The starting design is a 69-residue minibinder of three helices, set against the ATPase subunit of an ABC-type lipoprotein export system from Streptosporangiaceae.

Target: MAPGPVLACRALSCRAGGRTIIEDLTLELDRAERVALMGPSGSGKTTLPTTLAGLLPPASGRVLVGGVPLDEQPELRAGLALVFQSYGMLSLLTAAENVEVALRAAGRAPREAMRLAAVTLERLRVARFADHPVEELSGGQQQRVAVARALALRPRVLLADEPTAEQDATHRAVVLDELLAVADEGTTLVIATHDPEVAERCDRVIERWSGRGCRWCHGGRRPTWPRPTPARGRGRRSCCCWCPRWRQPRWRSGAPSWRSKRRPGDAGTSWPRWRHQERGWRR

Starting binder: DEEEEDREIIDLLEEEFQEAMEEGDDQKAIQFNNLMYLFRRRRAEENGDDDDLEKYEEDWEELSEFFSR

Here is the predicted structure of the unmutated complex.
């Protein structure tokens, strides 16, 4: 028997902003598969990858890594990496240090973390900024550092949320080629995107995974549909499709709102000793 | 000496996590909490001390409550 899926979810539901945005999703991802997640703004393109990466609990259902539920062995999420749309940079660190911290968290020794960071930043065409504080980098350069960070980890599964959104055409191709190439090394790739050209380069496209299950799409390879379903739709299994008649609604922000609208706080806590003596941040 | 550097990194992550929470930057908060978990888990396994993991569990509960609303 072939090995089972590297990542799966079963009857998964996710909430954001007090609403259920993903309901009863069952999905399996195979080793070294390239998968596109497609849908409009507010359809769960950020929430689903974040939940699959084990960084948010589902409202119901389970995420499984190698057939083992994450809620039973949370440590398994160490093989999962996510590139956030907002990049998640440590603002006081350089580009290289941002990559190195992630590698150190994954258990790499300091010298190897430095070496791997340098190699990966070069692949993403940001090596000349390696020693720059990330605040000096453009949004597109920060995006490439975030991608380099995830690539350097060599995860079992790499999930990326709109990883090319800030790039010009040349660097977009660099980022996309590097992301897609991880599958040649056995990594499973999940890209949340609205770009059909990205989706065409993936092995499979999953669209509209919330509420009413997937809608089938046309395109290269698509499953047969429709199967007669009850009008209530509750008993349907989710399906994966790219749907050409899908229209982008005018979404309001659906982000969770535990954030308080506090006045900007003082960020001036004591600096950690890590790399602080090497920074010129007070300039 | 690696041990001291790891502690310093965890302290930095804690401060950046708190800043992200105050600013309402959910994606940063989630990511920094995960990085802290990975460091603390590895240290707990090496030292046999679960105090670091208790802090992570508390932060995780706070985050998941906001996403469960």
């Amino acid at each position: 028997m072939a090995p089972g899926p590297v990542l799966a979810c079963r009857a998964l539901s996710c909430r954001a902003g007090g609403r259920t945005i993903i309901e009863d999703l069952t999905l399996e991802l195979d080793r070294a598969e390239r998968v596109a997640l497609m849908g409009p703004s507010g359809s769960g393109k950020t929430t689903l990858p974040t939940t699959l990466a084990g960084l948010l609990p589902p409202a119901s259902g389970r995420v499984l890594v190698g057939g083992v539920p994450l809620d039973e062995q949370p440590e398994l999420r160490a093989g999962l990496a996510l590139v956030f749309q907002s990049y998640g940079m440590l603002s006081l660190l350089t580009a290289a240090e941002n990559v190195e911290v992630a590698l150190r968290a994954a258990g790499r020794a300091p010298r190897e973390a430095m070496r791997l960071a340098a190699v990966t930043l070069e692949r993403l065409r940001v090596a000349r900024f390696a020693d720059h504080p990330v605040e000096e980098l453009s949004g597109g350069q920060q995006q490439r550092v975030a991608v380099a960070r995830a690539l350097a980890l060599r995860p079992r599964v790499l999930l990326a949320d709109e990883p090319t959104a800030e790039q010009d055409a040349t660097h977009r191709a660099v980022v996309l080629d590097e992301l897609l190439a991880v599958a040649d090394e056995g990594t499973t790739l999940v890209i949340a995107t609205h770009d059909p050209e990205v989706a065409e380069r993936c092995d499979r496209v999953i669209e509209r995974w919330s509420g009413r299950g997937c809608r089938w799409c046309h395109g290269g390879r698509r499953p047969t549909w429709p199967r007669p379903t009850p009008a209530r739709g509750r008993g349907r299994r989710s399906c994966c499709c790219w749907c050409p008649r899908w229209r982008q609604p005018r979404w309001r922000s659906g982000a969770p709102s535990w954030r308080s609208k506090r006045r900007p706080g003082d960020a001036g806590t004591s600096w950690p000793r890590w790399r602080h003596q090497e920074r010129g941040w007070r300039r | 000496d690696e041990e001291e550097e790891d502690r310093e990194i965890i302290d930095l992550l804690e401060e950046e996590f708190q800043e992200a929470m105050e600013e309402g930057d959910d994606q940063k908060a989630i990511q920094f909490n995960n990085l802290m978990y990975l460091f603390r888990r590895r240290r707990a396994e090496e030292n046999g001390d679960d105090d670091d993991l208790e802090k992570y569990e508390e932060d995780w509960e706070e985050l998941s409550e906001f996403f469960s609303r």

The structures here are modeled, so every effect on binding is a prediction rather than a measurement. Target residues are always identified as such; all others belong to the binder.

Helix 1 lays I9, L12 and L13 against the target's V101, L93 and L90, while E5 and D6 form salt bridges with target R104. Helix 2 runs along the target's F84–L90 loop through Q27, Q31 and F32, and I30 meets target L55 and L56. Helix 3 adds W60 at target L55 and S64 at target P57. Each candidate is built from, and compared with, the best design so far, called the incumbent.

Once E2K/F32K is made, the predicted interaction with the target is severely undermined. In helix 2, F32 covers target G88, M89 and L90; lysine keeps L90 and hydrogen-bonds to the M89 backbone, but leaves G88. In helix 1, K2 gives up target P110 and grazes the like-charged target R104. Putting a charge on a nonpolar patch is a plausible cost, though either replacement could contribute. The starting design stays.

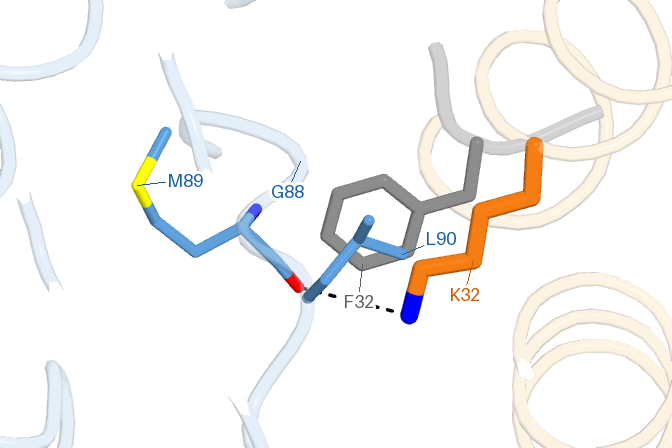
F32K beside target G88, M89 and L90, with the old side chain gray, the new one orange and target residues blue. In every panel, a dashed line is a polar contact in that particular model; the text goes by what most predictions agree on, which may be fewer bonds.

For L63R/F66Y, the computed outcome is improved engagement of the target. L63 loses its contact with target W258, and neither new helix 3 side chain finds a steady partner, so their own contacts do not explain the gain. The binder does resettle, bringing E57 to target P74 and letting S68 hydrogen-bond to the backbone of target P57. This candidate becomes the incumbent.

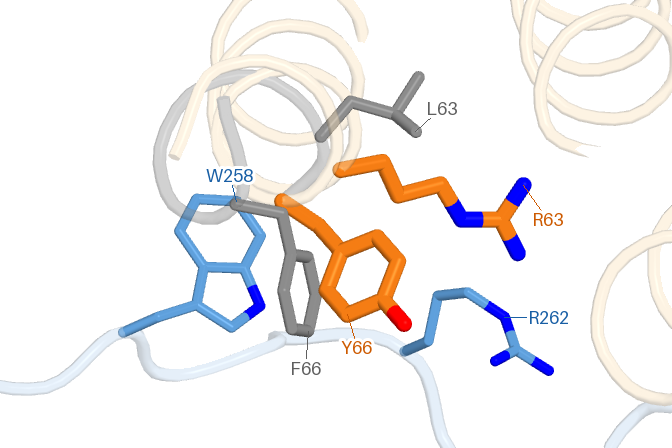
L63R and F66Y with target W258 and R262.

Per the model, S64W/S68E probably lowers affinity. Both serines sit in helix 3 beside target P57. Tryptophan extends to target L56, while glutamate touches P57 without the former backbone hydrogen bond. The binder moves, and Q31 loses a hydrogen bond to target R149. The larger side chains may be levering it out of place, and neither is kept.

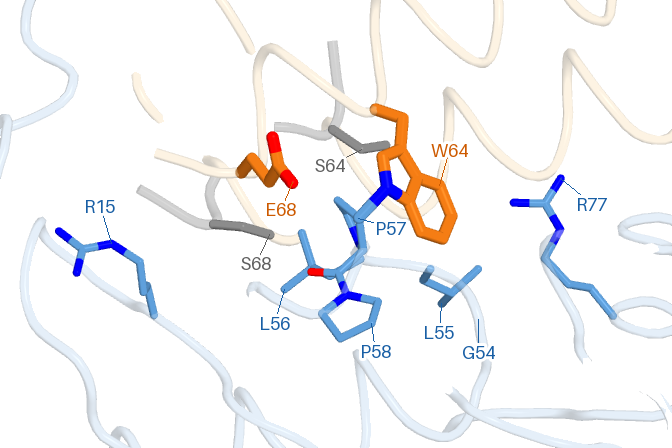
S64W and S68E near target L55, L56, P57 and R77.

With L38Q/S64A in place, the modeled interaction is strengthened. Q38 in helix 2 still meets target A105, and A64 still meets target P57. Alanine favors a helix and suits a nonpolar proline ring, but with the partners unchanged, the contacts leave the gain unexplained. Both replacements join the incumbent.

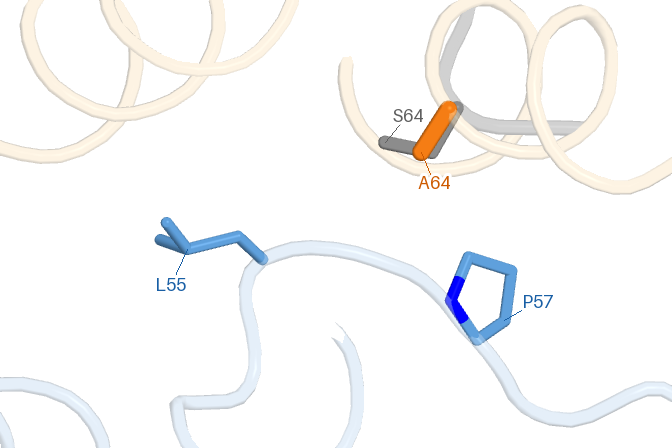
S64A by target L55 and P57, with the old binder laid onto the new pose.

The predicted outcome of E2R/Q31H/R42A is a loss of engagement. R2 leaves target P110 and brings positive charge near target R104. H31 retains glutamine's contacts with target F84 and G88. At the end of helix 2, alanine cannot make R42's hydrogen bond to the target R104 backbone and only brushes target G107. Repulsion and that missing bond are likely costs, and the candidate is dropped.

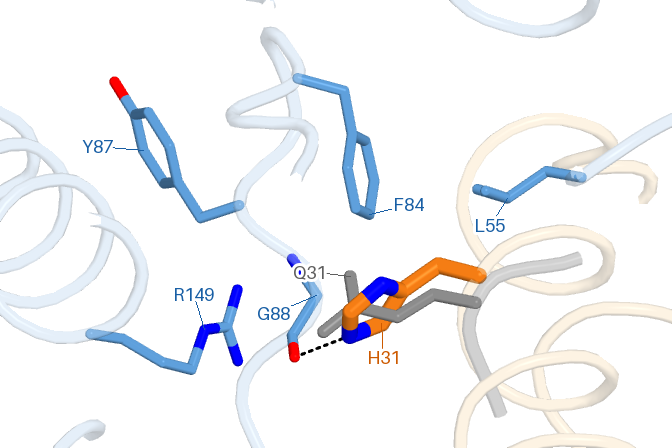
Q31H among target F84, Y87, G88 and R149.

According to the model, Q27R/R63F/E65D probably weakens binding. Q27, early in helix 2, hydrogen-bonds to both the side chain and backbone of target S86. Arginine lies against target T46 and F84 and makes neither bond. F63, like R63, has no steady partner, and D65 loses a faint touch on target P57. The lost bonds are the most evident suspect, though not an isolated one. The incumbent stands.

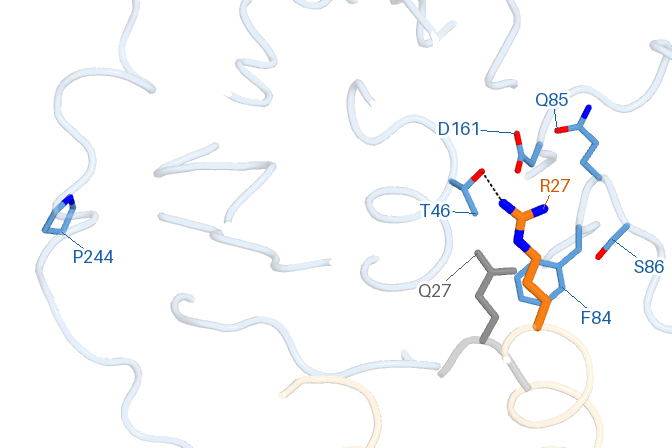
Q27R near target T46, F84, Q85 and S86.

After E14V/I30M/F32W, the predicted interaction is about the same as the incumbent's. V14 in helix 1 reaches target E278, M30 adds target T50 and F84 to the two leucines, and W32 covers the same patch as phenylalanine. However, Q31 loses its hold on target G88, so gains and losses may cancel. None of the three is adopted.

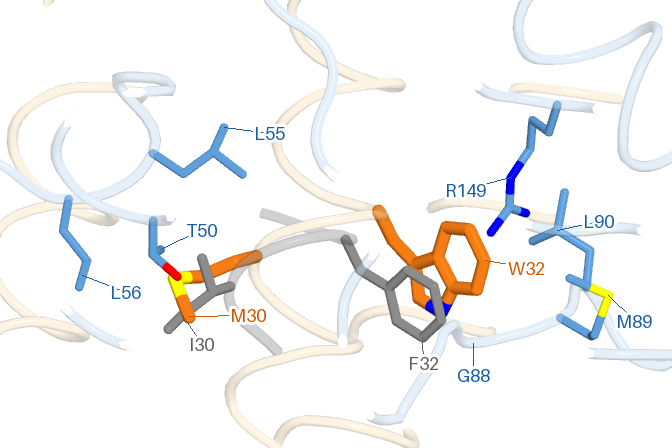
I30M and F32W with target T50, L55, L56, G88, M89 and L90.

The modeled result of I9Y/D52L/W60F is better engagement. Y9 keeps target V101 and adds target R104, whose long side chain offers an aromatic ring a good surface. In helix 3, F60 keeps target L55 and R77 but releases target L56, and position 52 has no steady contact before or after. Tyrosine's wider reach may help, but the credit belongs to the set, which becomes the incumbent.

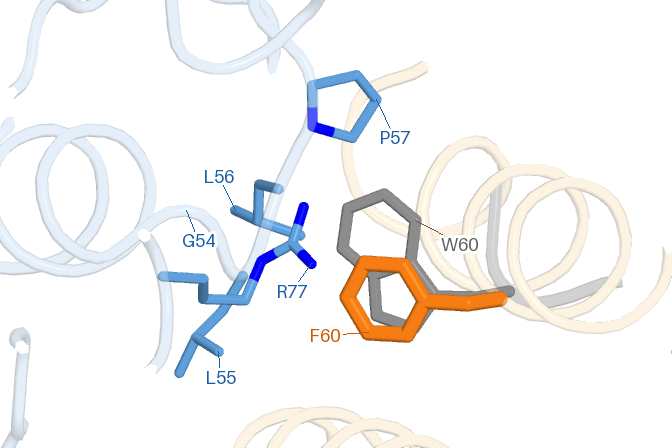
W60F beside target L55, L56, P57 and R77.

Per the model, N34Q/R69Q probably leaves affinity unaltered. The longer Q34 in helix 2 keeps target L55 and reaches target R77. The terminal residue hydrogen-bonds to target G17 and G18 backbone to backbone, which presumably explains why its side chain can change. The incumbent remains.

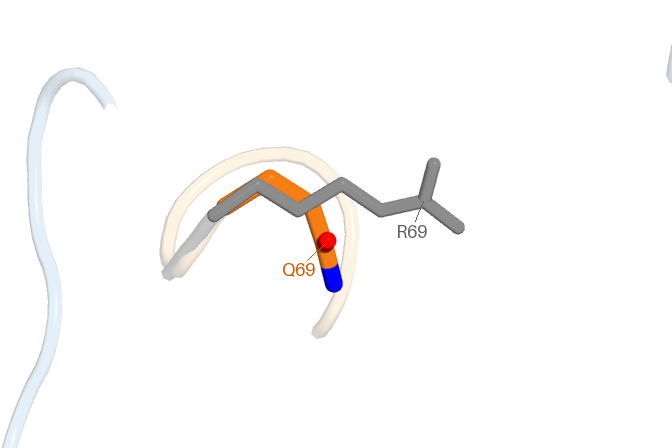
R69Q, with no target residue close enough to be drawn.

Once S68A/R69Q is made, the computed interaction is essentially preserved. A68 touches target L56 as well as P57, while Q69 keeps the backbone bond to target G18 but not G17. Serine's hydroxyl appears dispensable here, yet the pair offers no advantage and is left out.

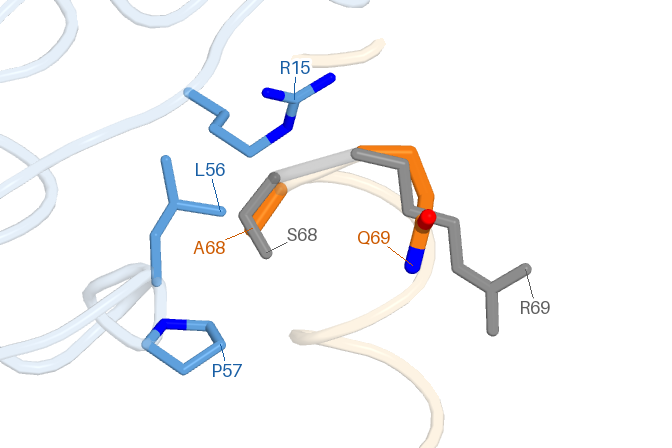
S68A and R69Q near target R15, L56 and P57.

For E16Y/I30W/F32L, the predicted outcome is poorer engagement. E16 in helix 1 hydrogen-bonds to the target's S91 side chain and its S91 and L92 backbone; tyrosine retains only the L92 bond. W30 meets the same residues as isoleucine, while L32 leaves target G88 and scarcely reaches target L90. A carboxylate and a broad ring seem better matched to this loop, and the incumbent keeps both.

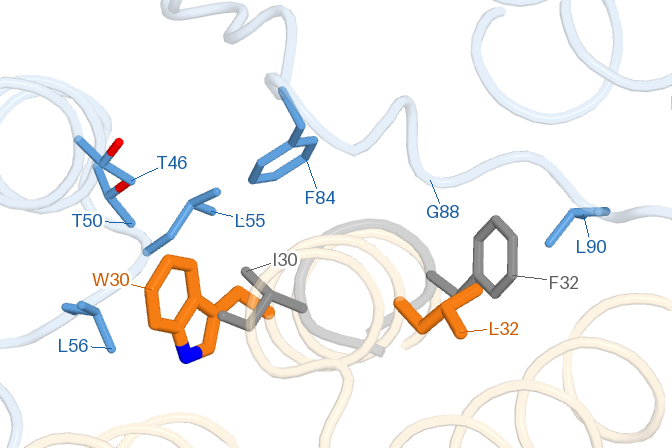
I30W and F32L with target T50, L55, L56, F84, G88 and L90.

The model suggests that D1S/L12M/E57R does not appreciably alter affinity. Position 1 stays free of steady contact. M12 keeps target L93 and trades target L92 for L90, W271 and W274. R57 in helix 3 keeps target P74 and adds a hydrogen bond to the target D71 backbone. Extra contacts need not improve a design, and these replacements are not retained.

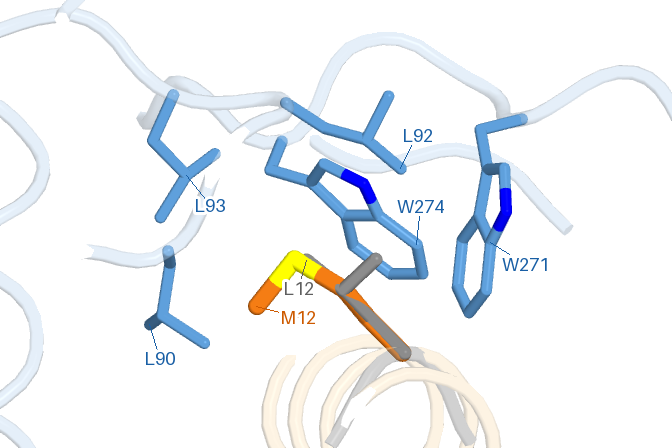
L12M among target L90, L92, L93, W271 and W274, with the old binder laid onto the new pose.

With E57R/S68A, the predicted interaction again matches the incumbent's. Both positions keep their partners, target P74 and P57. Reversing the charge at 57 seems tolerable, perhaps because either side chain can rest its nonpolar stem on proline. Nothing is carried forward.

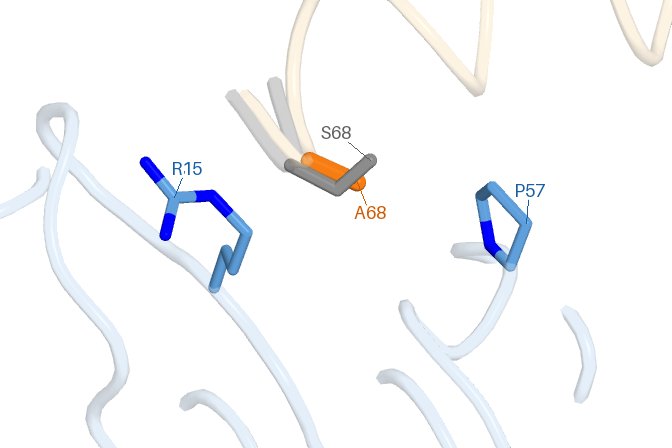
S68A near target R15 and P57.

The computed outcome of L12I/D25Y is little change in engagement. I12 keeps target L92 but loses L93, which Y9 picks up. In the loop before helix 2, Y25 loses aspartate's slight touch on target S86. E5 and Y9 also part from target R104, suggesting that these contacts can be traded for others. The incumbent holds.

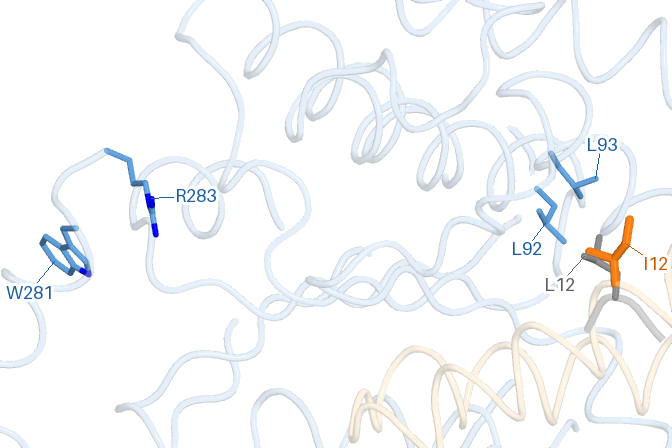
L12I with target L92, L93, W281 and R283.

The best design overall therefore combines L63R/F66Y, L38Q/S64A and I9Y/D52L/W60F. It is predicted to bind far better than the start, with a confidently modeled interface in which R63 and Y66 now touch target W274 and W271, respectively.

Final binder: DEEEEDREYIDLLEEEFQEAMEEGDDQKAIQFNNLMYQFRRRRAEENGDDDLLEKYEEDFEERAEYFSR

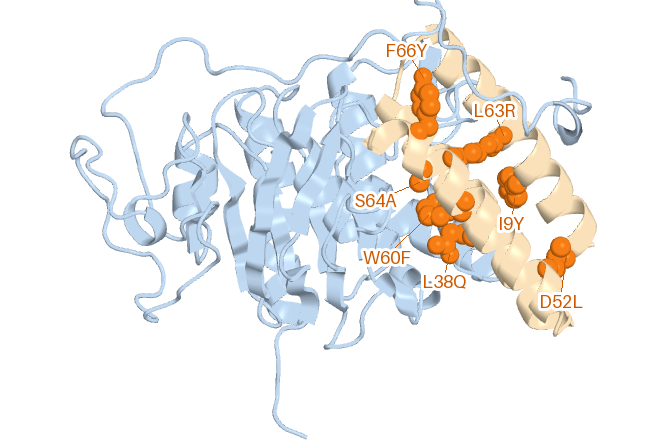
The final complex, with the target pale blue, the binder pale orange and side chains that differ from the start as orange spheres.

Because replacements came in groups, the lessons for single positions are inferences. Along the target's F84–L93 stretch, the predictions favor an aromatic ring at 32, nonpolar side chains at 12 and 13, and hydrogen bonds from E16, Q27 and Q31. Around target V101, R104 and A105, they favor Y9, Q38, F39 and the long reach of R42. Against target L55, L56 and P57, they favor isoleucine or methionine at 30, phenylalanine at 60, and small residues at 64 and 68. Positions 57 and 69 appear permissive. The changes to avoid are positive charge at 2, lysine or leucine at 32, bulk beside target P57, and replacements that strip the hydrogen bonds at 16, 27 or 42.